Q: The target is a glutathione S-transferase from Rhodospirillales.

Target sequence: MAQHQKPVLVIGDKNYSSWSMRPWIAMTAGGIDFEETHVKLRTEETKATILRHSPSGTVPALKLGDVVVPESLAICEWAAENSKTGPLLPVDSVARAACRAASAEMHSGFATLRKECPMDILARETCHPISDACRSDIARIEALWENCRHHFGAGGPYLFGHFTIADAMFAPVVSRFITYGVHLLPESADYVAAASHHPAYQAWVAGAKLQVETGI

Starting minibinder: GKLRLSFRNILRGYRMIRRHGLDPNKLKEKTGLSDENFKKVLEFIKEFDKQGYKSADYFKEQIEKFKEKNKDNPELKKIKVDDDDDDDRYR

Here is the predicted structure of the unmutated complex.
Amino acid sequence: MAQHQKPVLVIGDKNYSSWSMRPWIAMTAGGIDFEETHVKLRTEETKATILRHSPSGTVPALKLGDVVVPESLAICEWAAENSKTGPLLPVDSVARAACRAASAEMHSGFATLRKECPMDILARETCHPISDACRSDIARIEALWENCRHHFGAGGPYLFGHFTIADAMFAPVVSRFITYGVHLLPESADYVAAASHHPAYQAWVAGAKLQVETGI
Amino acid sequence: GKLRLSFRNILRGYRMIRRHGLDPNKLKEKTGLSDENFKKVLEFIKEFDKQGYKSADYFKEQIEKFKEKNKDNPELKKIKVDDDDDDDRYR
Repeated sequence: MAQHQKPVLVIGDKNYSSWSMRPWIAMTAGGIDFEETHVKLRTEETKATILRHSPSGTVPALKLGDVVVPESLAICEWAAENSKTGPLLPVDSVARAACRAASAEMHSGFATLRKECPMDILARETCHPISDACRSDIARIEALWENCRHHFGAGGPYLFGHFTIADAMFAPVVSRFITYGVHLLPESADYVAAASHHPAYQAWVAGAKLQVETGI
Repeated sequence: GKLRLSFRNILRGYRMIRRHGLDPNKLKEKTGLSDENFKKVLEFIKEFDKQGYKSADYFKEQIEKFKEKNKDNPELKKIKVDDDDDDDRYR
């Protein structure tokens, strides 16, 4: 028999797993043909189930044959190298360096925002209280978004004009801003609208609805 | 799979039931709580959720009051106060 060669992305619940959302969106936007393995979060079995699929004990994880690639940003970079629909990184090397810097900052930072505005993509909680530290994270994100769009955003509505892995990395932030009704500068609100209407983002939301409708 | 039992995870489950019209008995089954104790917890969760959006510290305060009222109940005593950032737990 021919060996199965299709990539497999191991992901947590689409309603709750921001880290899983990132490479799922990148791979979907890149037109990559892949299978999903869903791990139900918040159960007594969650840790054991993750370890059966992902030796690092984490989601997302990308299975490429016998090799398992963890880390959302690393998987997004793989998606850019394997995109079928066009570049997921800027062609210009200065823009590409900025794209990677923005992606890395999102990968490593904004812990207060993530703690106070937890991923809950199907929820709406518009009077949600946030601390000054969370407001500082939001201000840094807005400044980072404005810098990307000002220098490199010509020709489209995304951080670098066309859709890139930076947009995939920030898709969970877009979701948090929508869920919690975060007040944003007009330019940031425009970006949130554009990013949340991207077909890959909408497909993730539809998948989250289906998961909820078929099981709690 | 059985819910990893915490007040936050029960609140999340309740909100999903309310938002999507799901069967509340499925949530009870996932908690493993007795009928009597699930009713107590659900009543607390419903009253909390009705108050609108509150801080995590306020939720913890309300949980501690609930646990004090039920301090002689071993099943309710074992429910974790907060244990619920699986997004970052398994990143």

Every structure and binding outcome here is computed rather than measured.

In the first round, does the binder replacement S55→H retain, exceed or fall short of the starting design's predicted binding?

A: It exceeds it, making this the working design. Serine and histidine at this loop position both only graze target P129, so the contacts don't explain the gain.

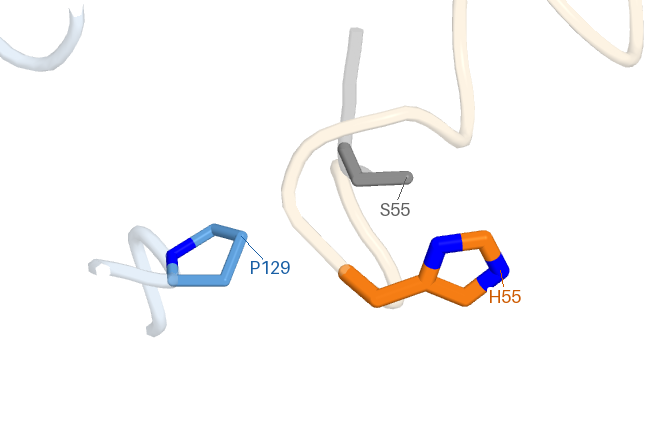
S55→H near target P129, with the old side chain gray, the new one orange and target residues blue. These views use one predicted model apiece and draw its polar contacts as dashes; a bond that most other predictions lack is treated as absent in the text.

Q: Which direction does predicted binding move with A56→E and D85→E?

A: Downward, so both are dropped. Loop position 56 makes no lasting contact either way. In helix 6, D85 forms a salt bridge with target R42, whereas the longer glutamate merely rests against it. Hydrogen bonds to target R42, W19 and H107 also disappear elsewhere.

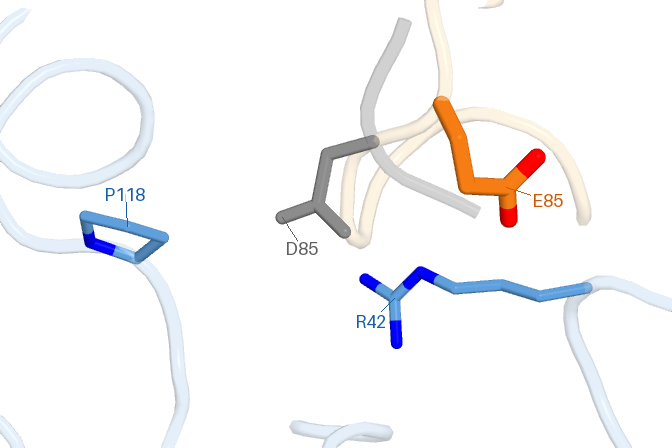
D85→E with target R42 and P118.

Q: Tighter or looser after R12→Y and D87→T?

A: Looser in the model, and the binder shifts. Tyrosine in helix 1 removes a positive charge near target R42 and exchanges contact with target Y16 for P118. D87 hydrogen-bonds to target S18 and W19 and pairs with R176; neutral threonine loses all that, plausibly the greater cost. Neither stays.

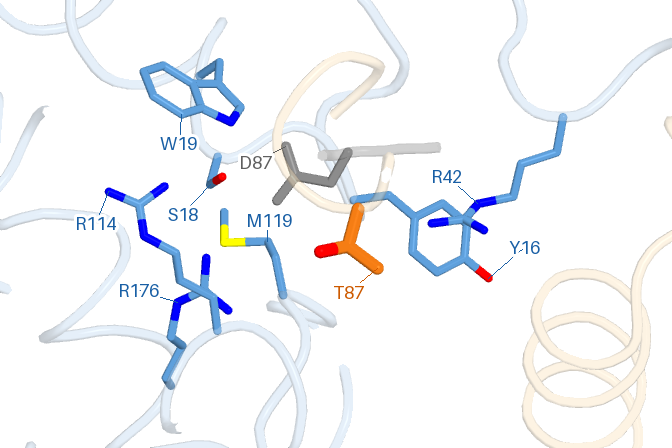
D87→T with target residues including S18, W19 and R176.

Q: Do M16→Y and Y90→Q raise predicted binding?

A: No, they lower it and are discarded. The new helix 1 tyrosine hydrogen-bonds to target V212's backbone. But Y90, near the binder's end, lies against target T46, K47 and I50 and shares a backbone hydrogen bond with V59. Glutamine, lacking the broad ring, only brushes them.

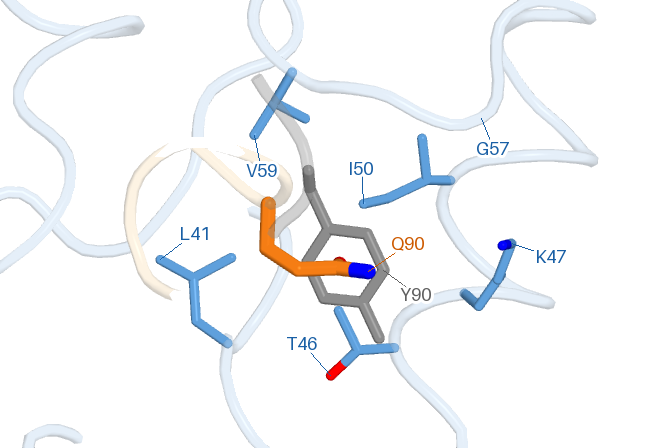
Y90→Q with target T46, K47, I50 and V59.

Q: How do R19→H and D86→E compare with the working design?

A: They exceed its predicted binding, and both carry forward. In helix 1, histidine trades salt bridges with target D120 and E125 for a hydrogen bond to E125. E86 keeps aspartate's bond to target R42's backbone. Meanwhile, binder R12, R15 and R18 gain polar contacts with target M119, Y180 and E125, respectively. Helix 1 may sit better, though neither replacement can be credited alone.

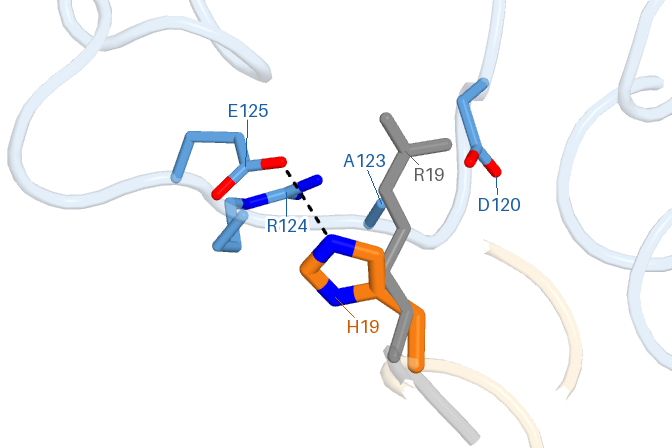
R19→H with target D120, A123 and E125, the old binder laid onto the new pose.

Q: Which way does predicted binding go with M16→Y alone?

A: It stays about flat, so methionine remains. Tyrosine leaves target Y16 and hydrogen-bonds to the backbone of target V212 and G215, but binder R15 loses target E125 and Y180. These changes may cancel, hinting that Y90→Q caused the earlier paired loss.

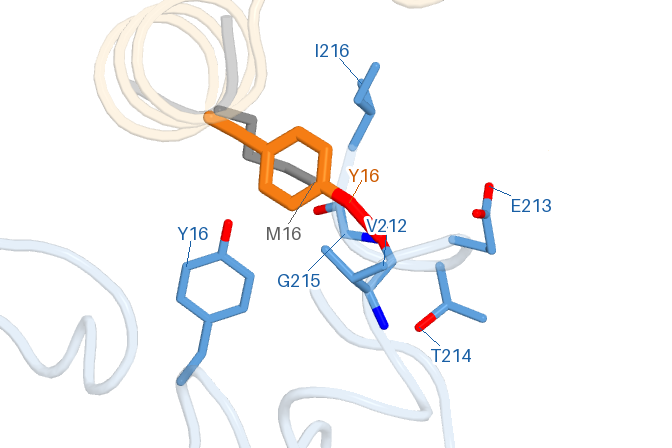
M16→Y with target Y16, V212, G215 and I216.

Q: Tighter or looser with R91→Y?

A: Much looser, by prediction, so arginine stays. This terminal residue rests on target W19, despite the like charge of target R114 nearby. Tyrosine moves to target L41, and binder E86 loses its hold on R42. The arginine may help position the whole tail.

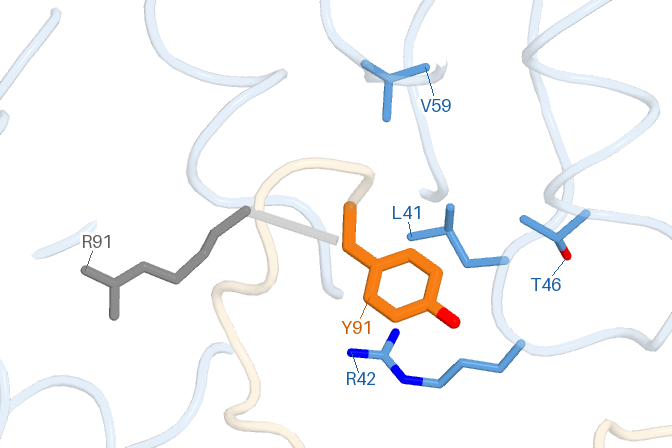
R91→Y with target L41, R42, T46 and V59, the old binder laid onto the new pose.

Q: Do K30→P and D57→E raise predicted binding?

A: No, they lower it sharply, leaving no reliable pose, and are dropped. Binder K30 and D57 only skim target I216 and K115, respectively. Proline could disrupt helix 2, but the pairing leaves the cause uncertain.

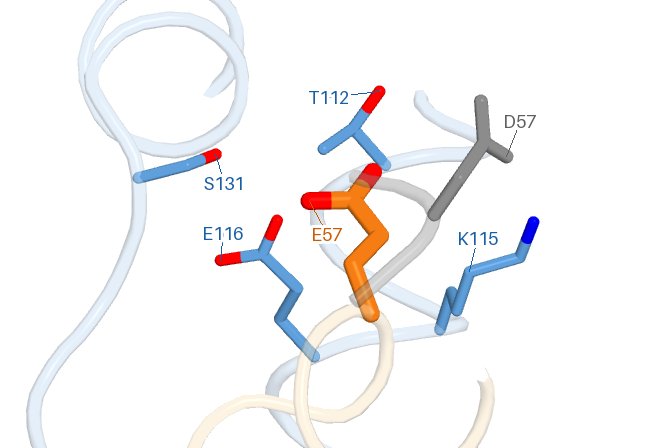
D57→E with target K115, E116 and S131, the variant laid onto the earlier design's pose.

Q: Do Y53→W and H55→Y retain, exceed or fall short of the working design's predicted binding?

A: They roughly retain it and aren't adopted. Tryptophan slides from target K115 and E116 to E116 and P118. Position 55 loses its faint contacts, while binder K54 gains target I130 and S131. This loop seems able to rearrange around larger rings without benefit.

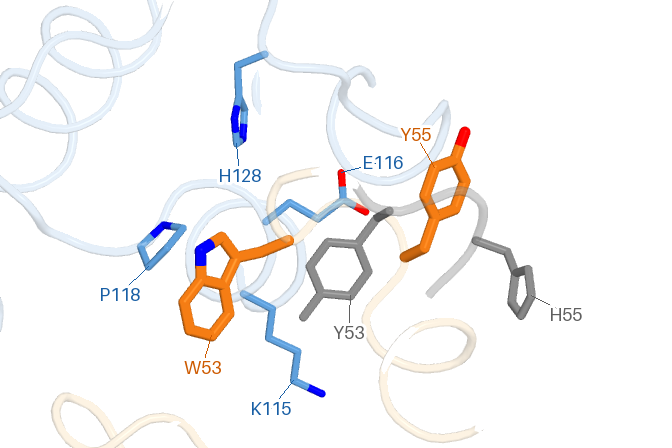
Y53→W and H55→Y with target K115, E116 and P118, the old binder laid onto the new pose.

Q: Which direction does R91→Q take predicted binding?

A: Steeply downward, with no dependable pose, so it is discarded. Like tyrosine, glutamine removes the charge near target R114, yet neither helps. Arginine's long, flat-tipped cation may suit the ring of target W19.

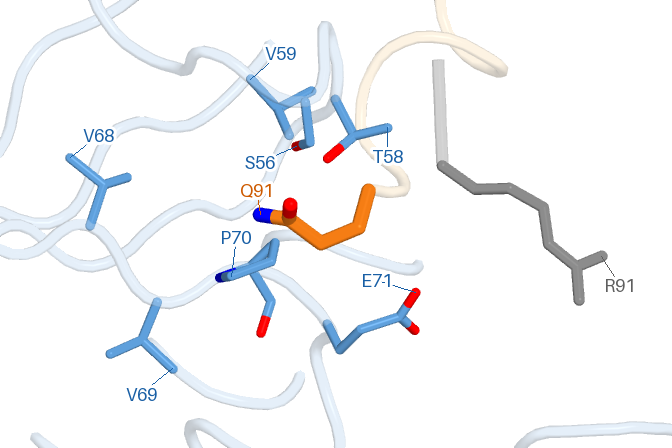
R91→Q with target T58, V59 and E71, the variant laid onto the earlier design's pose.

Q: Tighter or looser after L3→P?

A: Far looser in the prediction, with no convincing placement, so leucine stays. L3 lies against target R42, between binder K2 and R4, which make backbone hydrogen bonds with target E44 and R42. Proline could distort that strand-like pairing.

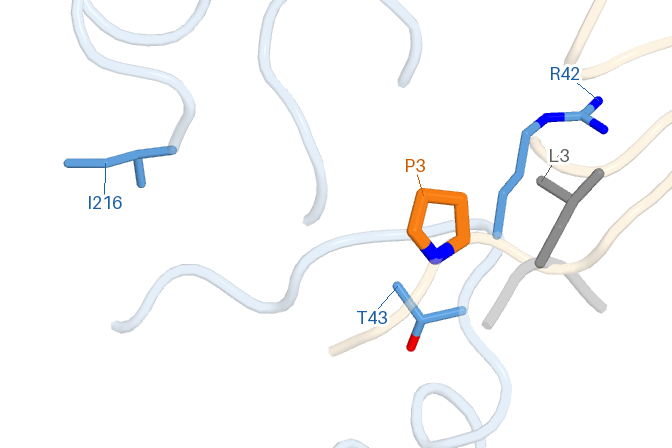
L3→P with target R42, T43 and I216.

Q: Do R4→K and E86→Q raise predicted binding?

A: No, it falls heavily, the pose becomes uncertain, and both are dropped. Binder R4 touches target T43, and both original residues hydrogen-bond to target R42's backbone. Losing the negative charge beside that arginine may matter, although the lysine could also contribute.

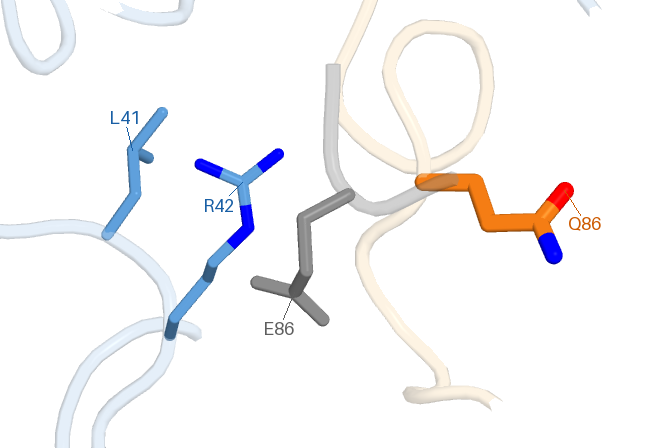
E86→Q with target L41 and R42.

Q: How does K80→E compare with the working design?

A: It exceeds its predicted binding and is carried forward. Neither side chain in this loop makes steady target contact, though binder A56 gains a backbone hydrogen bond to target E116. The effect is presumably indirect, perhaps through overall charge or tail positioning.

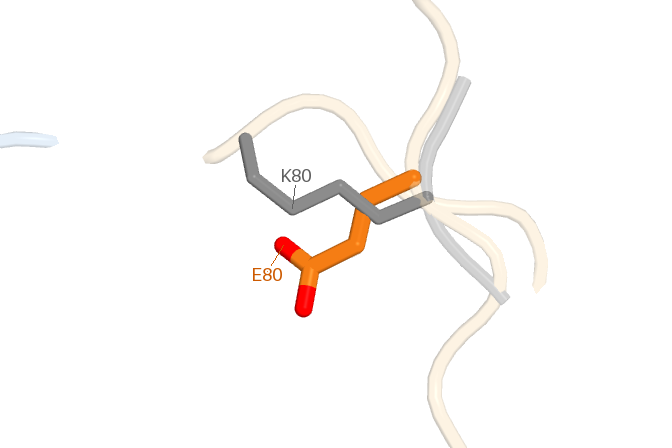
K80→E, with no target residue close enough to be drawn.

Q: Where does predicted binding move with R15→F and E86→V?

A: Far downward, without a trustworthy pose, so neither stays. Binder R15 bridges to target D120 and E125 and hydrogen-bonds to Y180, while E86 holds target R42's backbone. Nonpolar side chains can supply none of these bonds, so either replacement could be costly.

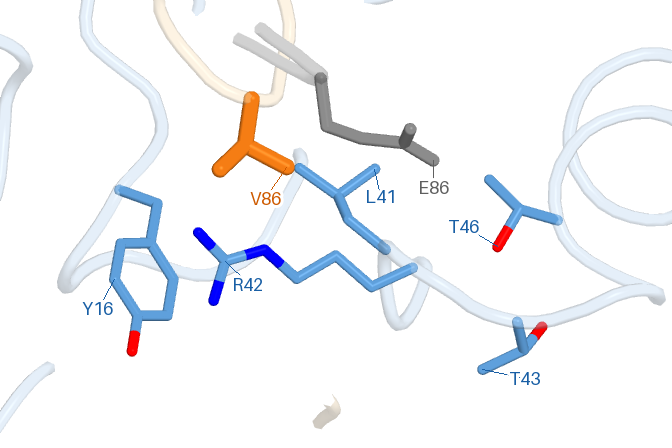
E86→V with target L41, R42 and T43.

Q: Tighter or looser after D88→E and Y90→W?

A: Neither, really, in the model, so the working design stands. Glutamate preserves the hydrogen bond to target W19 and the salt bridge with R114. Tryptophan still covers target T46, K47 and I50 and keeps the backbone bond to V59. An acid and an aromatic ring seem to matter more here than exact size.

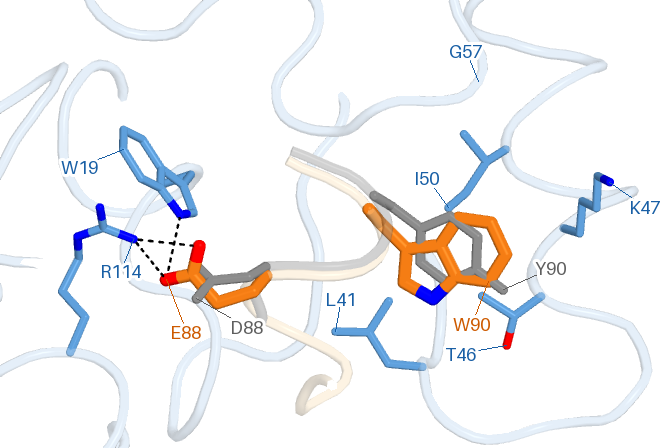
D88→E and Y90→W with target W19, T46, K47, I50 and R114.

Q: Does E86→S raise predicted binding?

A: No, it lowers it greatly, and glutamate stays. Serine hydrogen-bonds to target R42 but loses the bond to its backbone and the contact with L41. Binder R12 also releases target M119. Together with the glutamine and valine variants, this suggests that position 86 needs an acid.

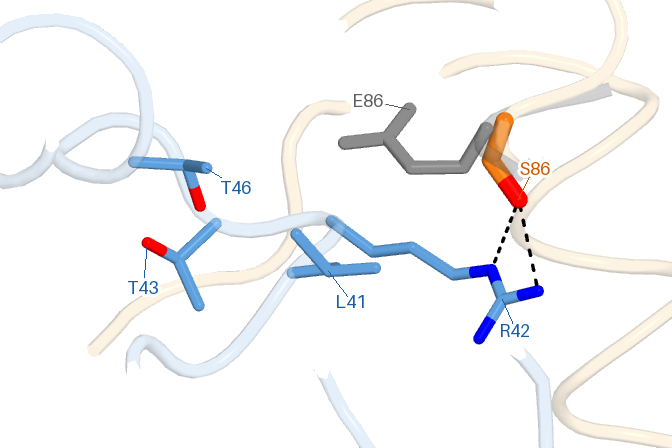
E86→S with target L41, R42, T43 and T46.

Q: Which design is best overall?

A: The one carrying R19→H, S55→H, K80→E and D86→E. It has a confidently modelled interface and far better predicted binding than the start.

Final sequence: GKLRLSFRNILRGYRMIRHHGLDPNKLKEKTGLSDENFKKVLEFIKEFDKQGYKHADYFKEQIEKFKEKNKDNPELKKIEVDDDDEDDRYR

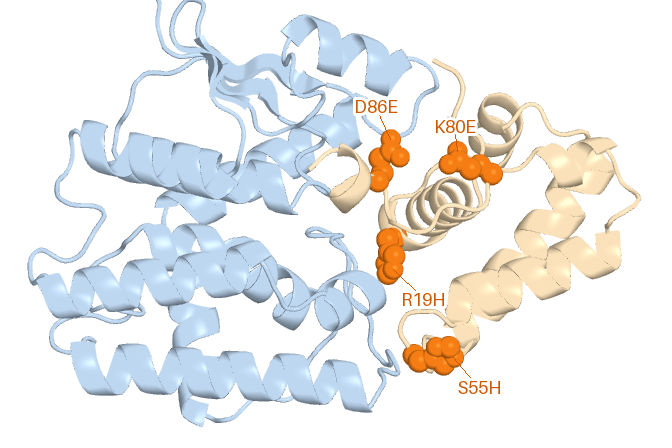
The final complex, with the target pale blue, the binder pale orange and side chains that differ from the start as orange spheres.

Q: What does this target want from a binder?

A: The predictions favor an acidic tail, with binder position 86 beside target R42, D87 at target S18 and R176, and either acid at 88 facing target W19 and R114. They also favor an aromatic ring at 90 against target T46, K47 and I50, and arginine at 91 on W19.

Binder residues 2 to 4 pair with the backbone of target R42 and E44. Helix 1 offers R15, R18 and H19 to the acidic patch at target D120 and E125, and R12 to M119's backbone, although these side chains are never tested singly. Away from the interface, glutamate is preferred over lysine at binder position 80.

The predictions argue against proline at 3, neutral residues at 86, and tyrosine or glutamine at 91. From paired replacements, they also caution against proline in helix 2, removing the charges of R15 or D87, and losing the ring at 90. Extra bulk at 16, 53 or 55 brings the working design no predicted gain.